The site on this target, a PemK/MazF family toxin from a type II toxin-antitoxin system of Verrucomicrobiota, poses a problem of mixed chemistry. Leucines, an isoleucine, a phenylalanine and prolines offer a largely nonpolar surface, but Gln20, His21 and Thr29 sit among them, with glutamates nearby. A binder has to cover the hydrocarbon without stranding the polar groups. The structures and outcomes described here all come from computation, and none has been verified by measurement.

Target sequence: MRLPLFSSRATSTPNLVGIQHPALDMLPTVLVCPLKDAEPVTNVRTSLEWEGREYTVLCDLARPINRRSLRRLGEVDAETSERIMEIFLNLLAL

Starting binder, a minibinder of 93 residues: NDDLEELLDFLKALLKQLKELSKNADDGDKDSKYLFATDMAEMYYIFELFIKVAKNKDDEDSEDRKEYRKRAKKIIKKFDKIVKKTLKEWKNQ

Structure prediction before any mutation:
Amino acid sequence: MRLPLFSSRATSTPNLVGIQHPALDMLPTVLVCPLKDAEPVTNVRTSLEWEGREYTVLCDLARPINRRSLRRLGEVDAETSERIMEIFLNLLAL
Amino acid sequence: NDDLEELLDFLKALLKQLKELSKNADDGDKDSKYLFATDMAEMYYIFELFIKVAKNKDDEDSEDRKEYRKRAKKIIKKFDKIVKKTLKEWKNQ
């Protein structure tokens, strides 16, 4: 599975990655993790690369956001997507 | 109130999804855990939104609002029970 990249701003630079299970696509919200530049990687924060730039995924700050606020820019590669989902599950002791 | 009824429908849908997952989860595979985690996160968020909407009016103590809060609370109690059961079963695997 490949996780979607979003912008919640009027830019082409991603600031969110979606971590919503597809079976919940009927909801008015999408669970997302923020993306930040120059944040250190930790056991709850991992990195992703998009169009030659590196971002830190803040899996510990996951929260739902209204779908209408999101513009899809692309997808995270499968290996990185798996790592993000694993961190999210570990945070919930799953 | 149409907003509260819509939010209740989302809470009911999330509860139904969790019940189906709980019945069909044989060994707690990765996809089932992923669905469980996102269902749980959305459930508590939508419940918090429901409570905000139910309390954000001048007539928050009206019989209609009390009944809506009672219905939502009942759904959350059932949800919490299934969450606890599911986590216990997966922990014992």

The binder's second helix, which carries the contacts from Lys30 to Tyr45, does most of the touching. The first helix adds Phe10 and Leu14 near the target's Leu24, Leu27 and Pro28, and the third brings Trp90 to the target's Leu94. This design is the initial baseline. Every replacement is in the binder, and each mutant is built from the current baseline and compared with it.

Here is what p.Asn92Ser is predicted to do to this binder: it leaves affinity about the same. Position 92, in the third helix, makes no lasting contact with the target as either asparagine or serine, so exchanging these small polar side chains has little to act on. The binder's Leu14 loses its contact with the target's Leu24 at no evident cost. The baseline stays.

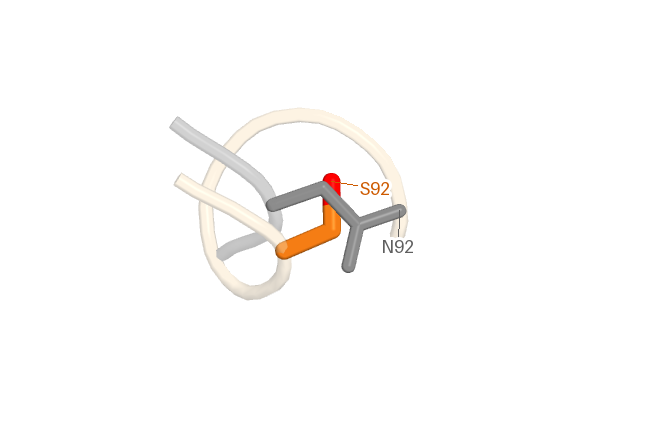
The site of p.Asn92Ser, with the old side chain in gray and the new one in orange; target residues, blue in these close-ups, are too distant to be drawn here. Here and below, any dashes link polar atoms that lie close in one sampled model; a bond that most other predictions lack is treated as absent in the text.

p.Leu87Glu has no appreciable effect on predicted binding. The third-helix leucine only grazes the target's Leu94, and glutamate makes no regular contact at all. Trading hydrocarbon for a charge probably costs little because so little was being buried against the target. Leucine is retained.

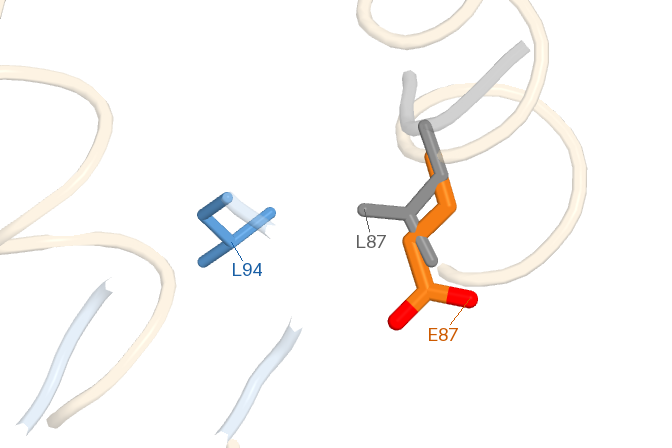
p.Leu87Glu beside the target's Leu94.

With p.Tyr34Thr + p.Thr38Ile, the mutant is predicted to be a far poorer binder than the baseline. No reliable placement on the target emerges. In the baseline's second helix, Tyr34 lies against the target's Met1, Ile19, His21 and Met85 and hydrogen-bonds to the backbone of Ile19 and Gln20, while Thr38 meets the target's Gln20 and Leu31. Threonine is much too short to reproduce the tyrosine's reach, which is a plausible cause, although this pair alone cannot separate the two replacements. Neither is adopted here.

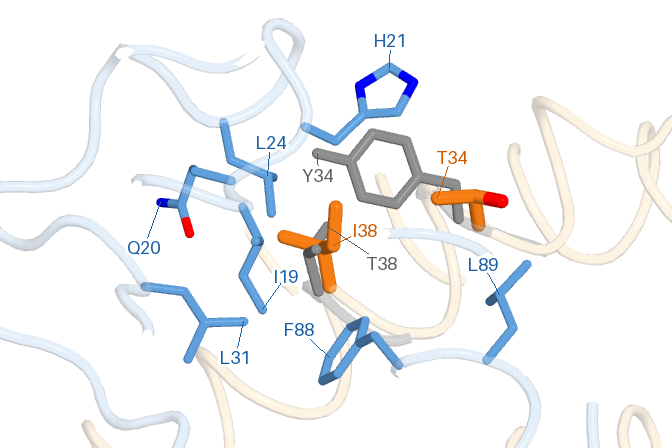
p.Tyr34Thr + p.Thr38Ile laid onto the baseline pose, with the target's Ile19, Gln20, His21, Leu24, Leu31, Phe88 and Leu89.

For p.Lys33Tyr + p.Leu87Lys, the computed call is much worse. The binder's Lys33 rests its chain against the target's Leu89 and Leu94 and hydrogen-bonds to the Leu94 backbone. A rigid ring may be unable to follow the same path, and the mutant's binding mode is left uncertain. Since position 87 has already accepted a charge, suspicion leans toward Tyr33, but lysine is not glutamate and could do harm of its own. The pair is dropped.

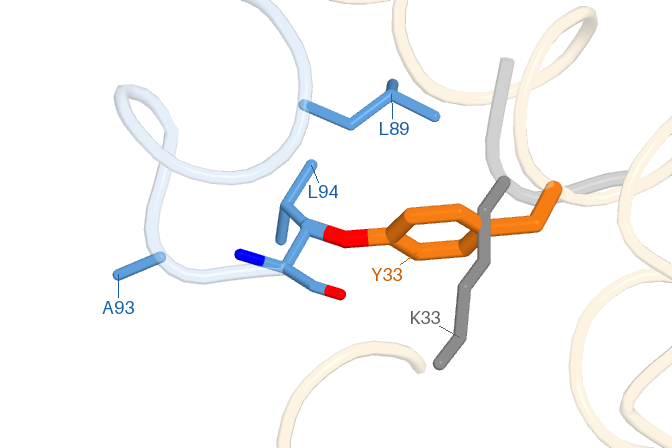
p.Lys33Tyr near the target's Leu89, Ala93 and Leu94.

When p.Glu42Lys goes into the binder, predicted affinity falls sharply. Glu42, in the second helix, hydrogen-bonds to the target's Gln20 and Thr29 and also touches Leu27 and Pro64. It thus satisfies polar groups in otherwise greasy surroundings. Lysine reverses the charge and can only donate hydrogen bonds where the carboxylate accepts them, which likely explains why no convincing complex forms. This loss belongs to a single replacement, and glutamate stays.

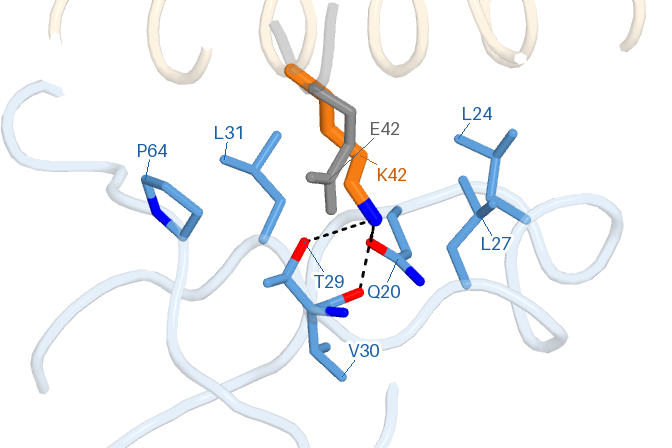
p.Glu42Lys among the target's Gln20, Leu24, Leu27, Thr29, Val30, Leu31 and Pro64.

What p.Ile46Trp does in the prediction is to keep affinity roughly level. One turn further along the second helix, Ile46 just brushes the target's Leu27, whereas tryptophan reaches Pro28. Aromatic rings pair well with proline, but the binder's Leu14 meanwhile loses touch with the target's Leu24 and Leu27, so gain and loss may cancel. The baseline is unchanged.

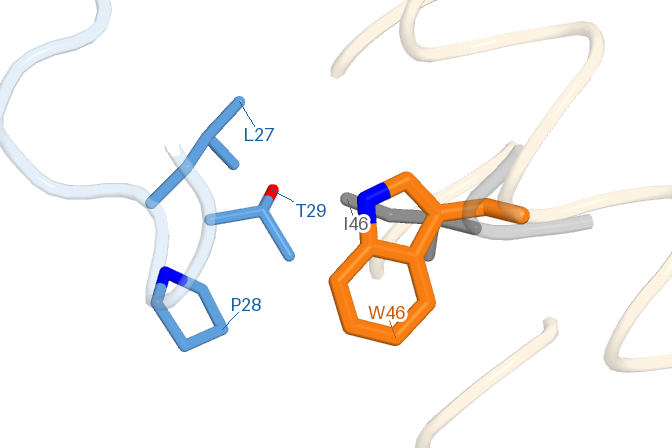
p.Ile46Trp next to the target's Leu27, Pro28 and Thr29.

p.Thr38Ile + p.Ala41Ile improves predicted binding. Both positions face the target's Leu31 from the second helix. Isoleucine at 38 keeps threonine's contacts with Gln20 and Leu31 and adds the target's Ile19 and Leu24. At 41, where alanine reached only Leu31, isoleucine also meets the target's Phe88 and Leu92. The larger hydrocarbon side chains appear to fill nonpolar space that the small ones left open.

Elsewhere, the binder's Glu42 gains a contact with Leu31, while its Leu14, Lys33 and Tyr34 lose their packing with the target's Leu27, Leu89 and Ile19, respectively. The credit belongs to the two isoleucines jointly, and this mutant becomes the baseline. Because Ile38 is accommodated here, the removal of Tyr34 looks the likelier cause of the earlier failure.

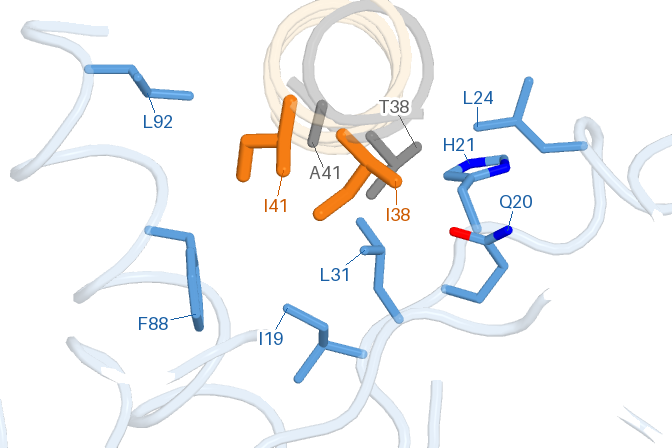
p.Thr38Ile + p.Ala41Ile with the target's Ile19, Gln20, His21, Leu24, Leu31, Phe88 and Leu92.

With p.Lys30Phe + p.Asp39Trp, the expected result is a much poorer binder than the new baseline. The binder's Lys30 forms a salt bridge with the target's Glu86, which phenylalanine cannot make. Asp39, also in the second helix, sits just within reach of the target's Leu24, and tryptophan adds considerable bulk there. Either the lost charge pair or crowding could be why the model cannot settle on a pose. Both are set aside.

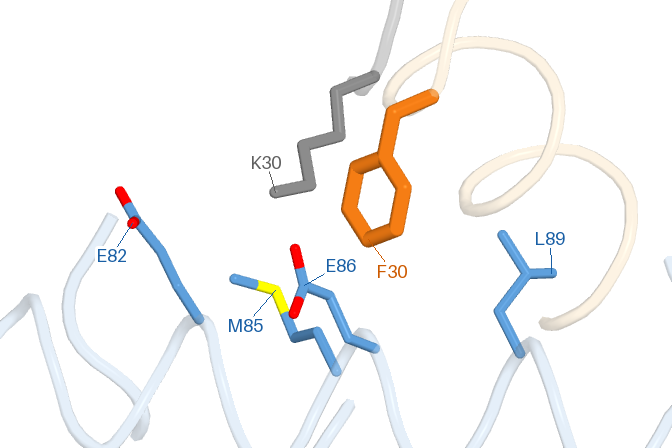
p.Lys30Phe facing the target's Glu82, Met85, Glu86 and Leu89.

The predicted call on p.Lys30Asn + p.Leu35Tyr is far worse. Asparagine is polar but neutral, so it too gives up the salt bridge to the target's Glu86. The binder's Leu35 nestles against His21, Ala23 and Leu24 in a target loop, where a longer, flat tyrosine may not fit. With no dependable structure for the mutant, the blame cannot be divided, and the baseline stands.

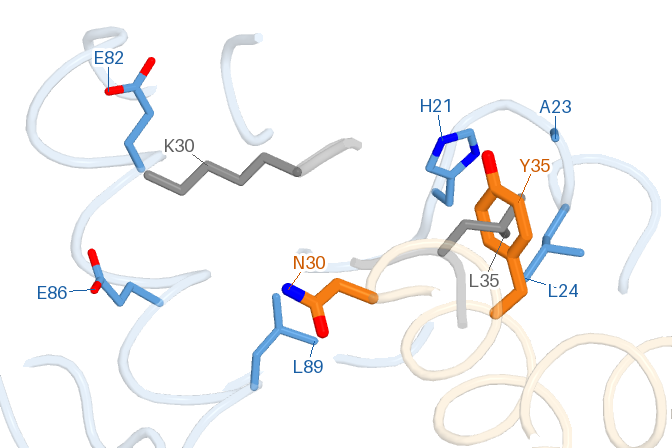
p.Lys30Asn + p.Leu35Tyr with the target's His21, Ala23, Leu24, Glu82, Glu86 and Leu89.

Once p.Ala13Val + p.Leu35Arg is introduced, modelled affinity drops steeply. Ala13, in the first helix, has only a glancing contact with the target's Met26, and valine is both bulkier and less suited to a helix. Arginine puts a long, charged side chain where leucine covered the target's Ala23 and Leu24. That seems the greater disruption, but the mutant docks too uncertainly to confirm it. Neither replacement is kept.

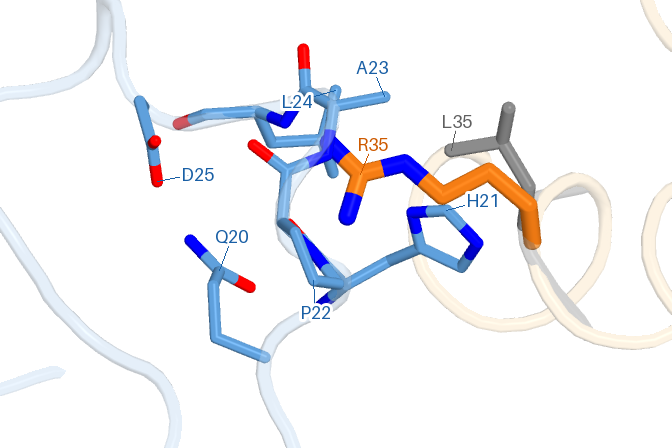
p.Leu35Arg laid onto the baseline pose, beside the target's loop from Gln20 to Asp25.

Here is the expected effect of p.Leu35Gln + p.Leu87Asp: it lowers affinity greatly. Glutamine is near leucine in size but presents a polar amide to the target's His21, Ala23 and Leu24. In this baseline the binder's Leu87 also sits properly against the target's Leu94, so the earlier tolerance of glutamate need not extend to aspartate. The mutant gives up two nonpolar contacts, has no well-defined position on the target, and is discarded.

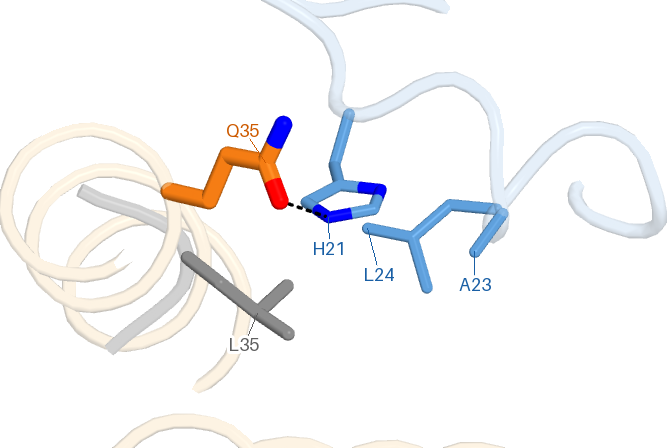
p.Leu35Gln against the target's His21, Ala23 and Leu24.

p.Leu87Met makes little difference to predicted binding. Methionine touches the target's Leu94 just as leucine does, and a flexible nonpolar chain of similar size evidently serves about as well. The baseline keeps its leucine.

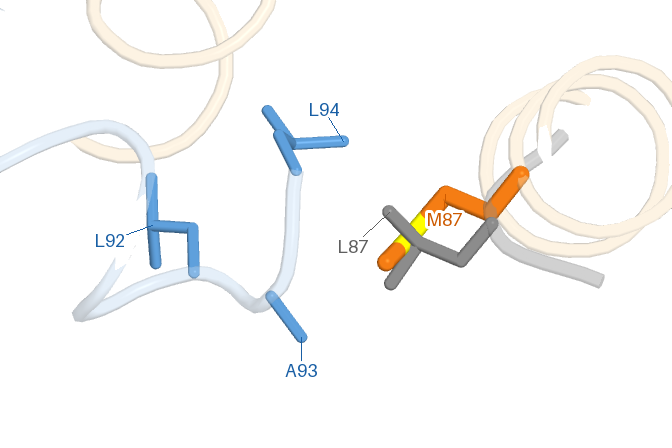
p.Leu87Met near the target's Leu92, Ala93 and Leu94.

A binder carrying p.Leu14Gln + p.Tyr45Phe is predicted to be far weaker than the baseline. Here the binder's Leu14 only skims the target's Leu24, Met26 and Leu27, and its Tyr45 leans on the target's Pro64. Phenylalanine preserves the ring, so these contacts do not readily explain why the pose becomes unreliable. A polar residue at 14 might unsettle the binder's own helices, or the tyrosine hydroxyl might matter more than it appears. Both original residues remain.

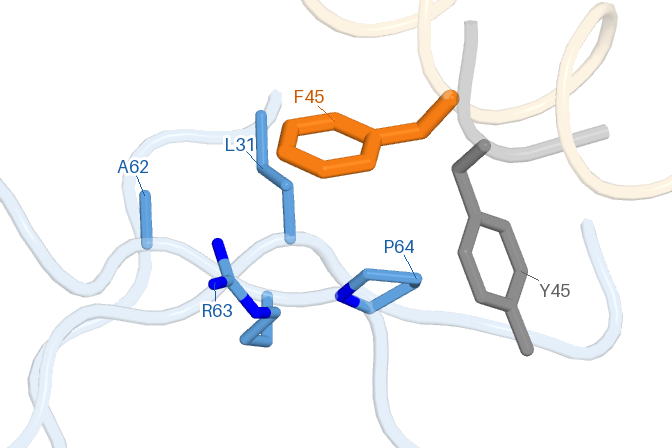
p.Tyr45Phe with the target's Leu31, Ala62, Arg63 and Pro64.

For p.Trp90Phe, the modelled verdict is much worse. The third-helix tryptophan touches only Leu94, at the very end of the target chain, yet with phenylalanine no trustworthy complex is found. The broader indole may be needed to cover that leucine or to brace the binder's helices, though the contact alone does not account for so large a loss. Tryptophan stays.

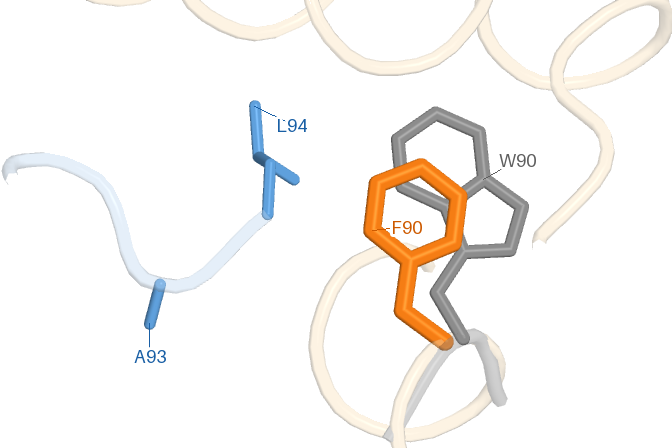
p.Trp90Phe laid onto the baseline pose, with the target's Ala93 and Leu94.

Put p.Asp31Ser + p.Leu35Val into the binder and computed affinity falls a long way. The binder's Asp31 hydrogen-bonds to the target's His21, and Leu35 flanks the same histidine one helical turn later. Both new side chains are shorter and may fall short of the loop, leaving the binder without a clear seat. The pair is rejected. Larger, charged, polar and smaller residues at 35 have all fared badly, suggesting a need for leucine's shape as well as its hydrophobicity, though each came with another replacement.

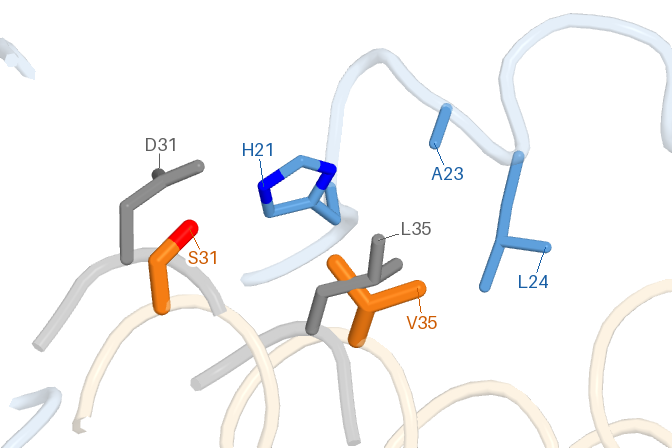
p.Asp31Ser + p.Leu35Val beside the target's His21, Ala23 and Leu24.

Here is what p.Gln17Ile is expected to do: it raises affinity. The first-helix glutamine lies at the fringe of the target's Ala23 and Leu24. Isoleucine touches them just as lightly and also skirts Met26, while the binder's Ile38 loses its contact with the target's Ile19. Such small shifts do not explain the gain well, though hydrocarbon plausibly suits this nonpolar rim better than an amide does. The mutant becomes the baseline.

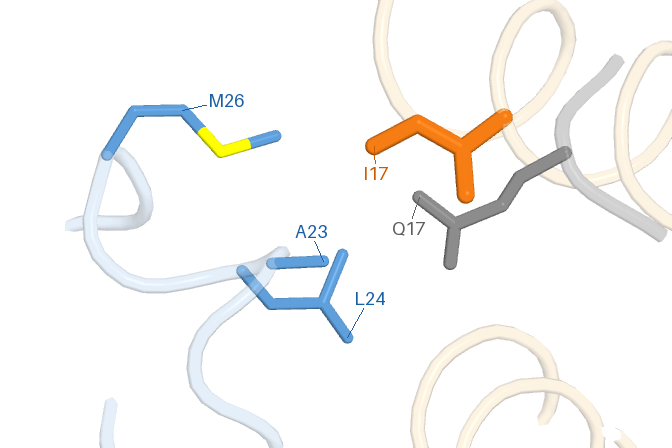
p.Gln17Ile near the target's Ala23, Leu24 and Met26.

The best design overall is therefore p.Gln17Ile + p.Thr38Ile + p.Ala41Ile. It is predicted to bind far better than the starting design, and its interface is modelled with confidence.

Final sequence: NDDLEELLDFLKALLKILKELSKNADDGDKDSKYLFAIDMIEMYYIFELFIKVAKNKDDEDSEDRKEYRKRAKKIIKKFDKIVKKTLKEWKNQ

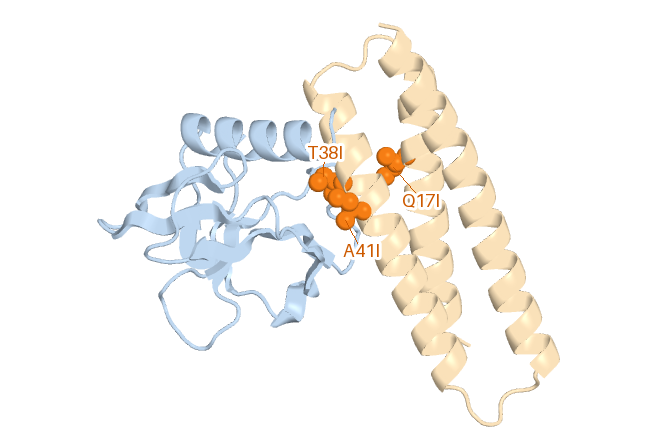
The whole final complex, with the target in pale blue, the binder in pale orange and the side chains that differ from the start as orange spheres.

For this target, the predictions favor a second helix with substantial aliphatic side chains at its center: isoleucines at 38 and 41 together cover the target's Leu24, Leu31, Pro64 and Phe88. They also favor isoleucine over glutamine at binder position 17, on the rim. The clearest residues to preserve are the binder's Glu42, which hydrogen-bonds to the target's Gln20 and Thr29, and its Trp90, against the target's Leu94.

On the less direct evidence of paired replacements, the predictions support keeping the binder's Tyr34 across the target's Ile19, His21 and Met85, its Leu35 and Asp31 at the His21 loop, its Lys30 opposite Glu86 and its Lys33 beside Leu94. Binder Leu14 and Tyr45 are also safer left alone. Positions 46 and 92 show some latitude, as does 87 for methionine, but without predicted gain. The changes to avoid are reversing the charge at 42, shrinking the rings at 34 or 90, exchanging the leucine at 35, and removing the polar partners of the target's His21 and Glu86.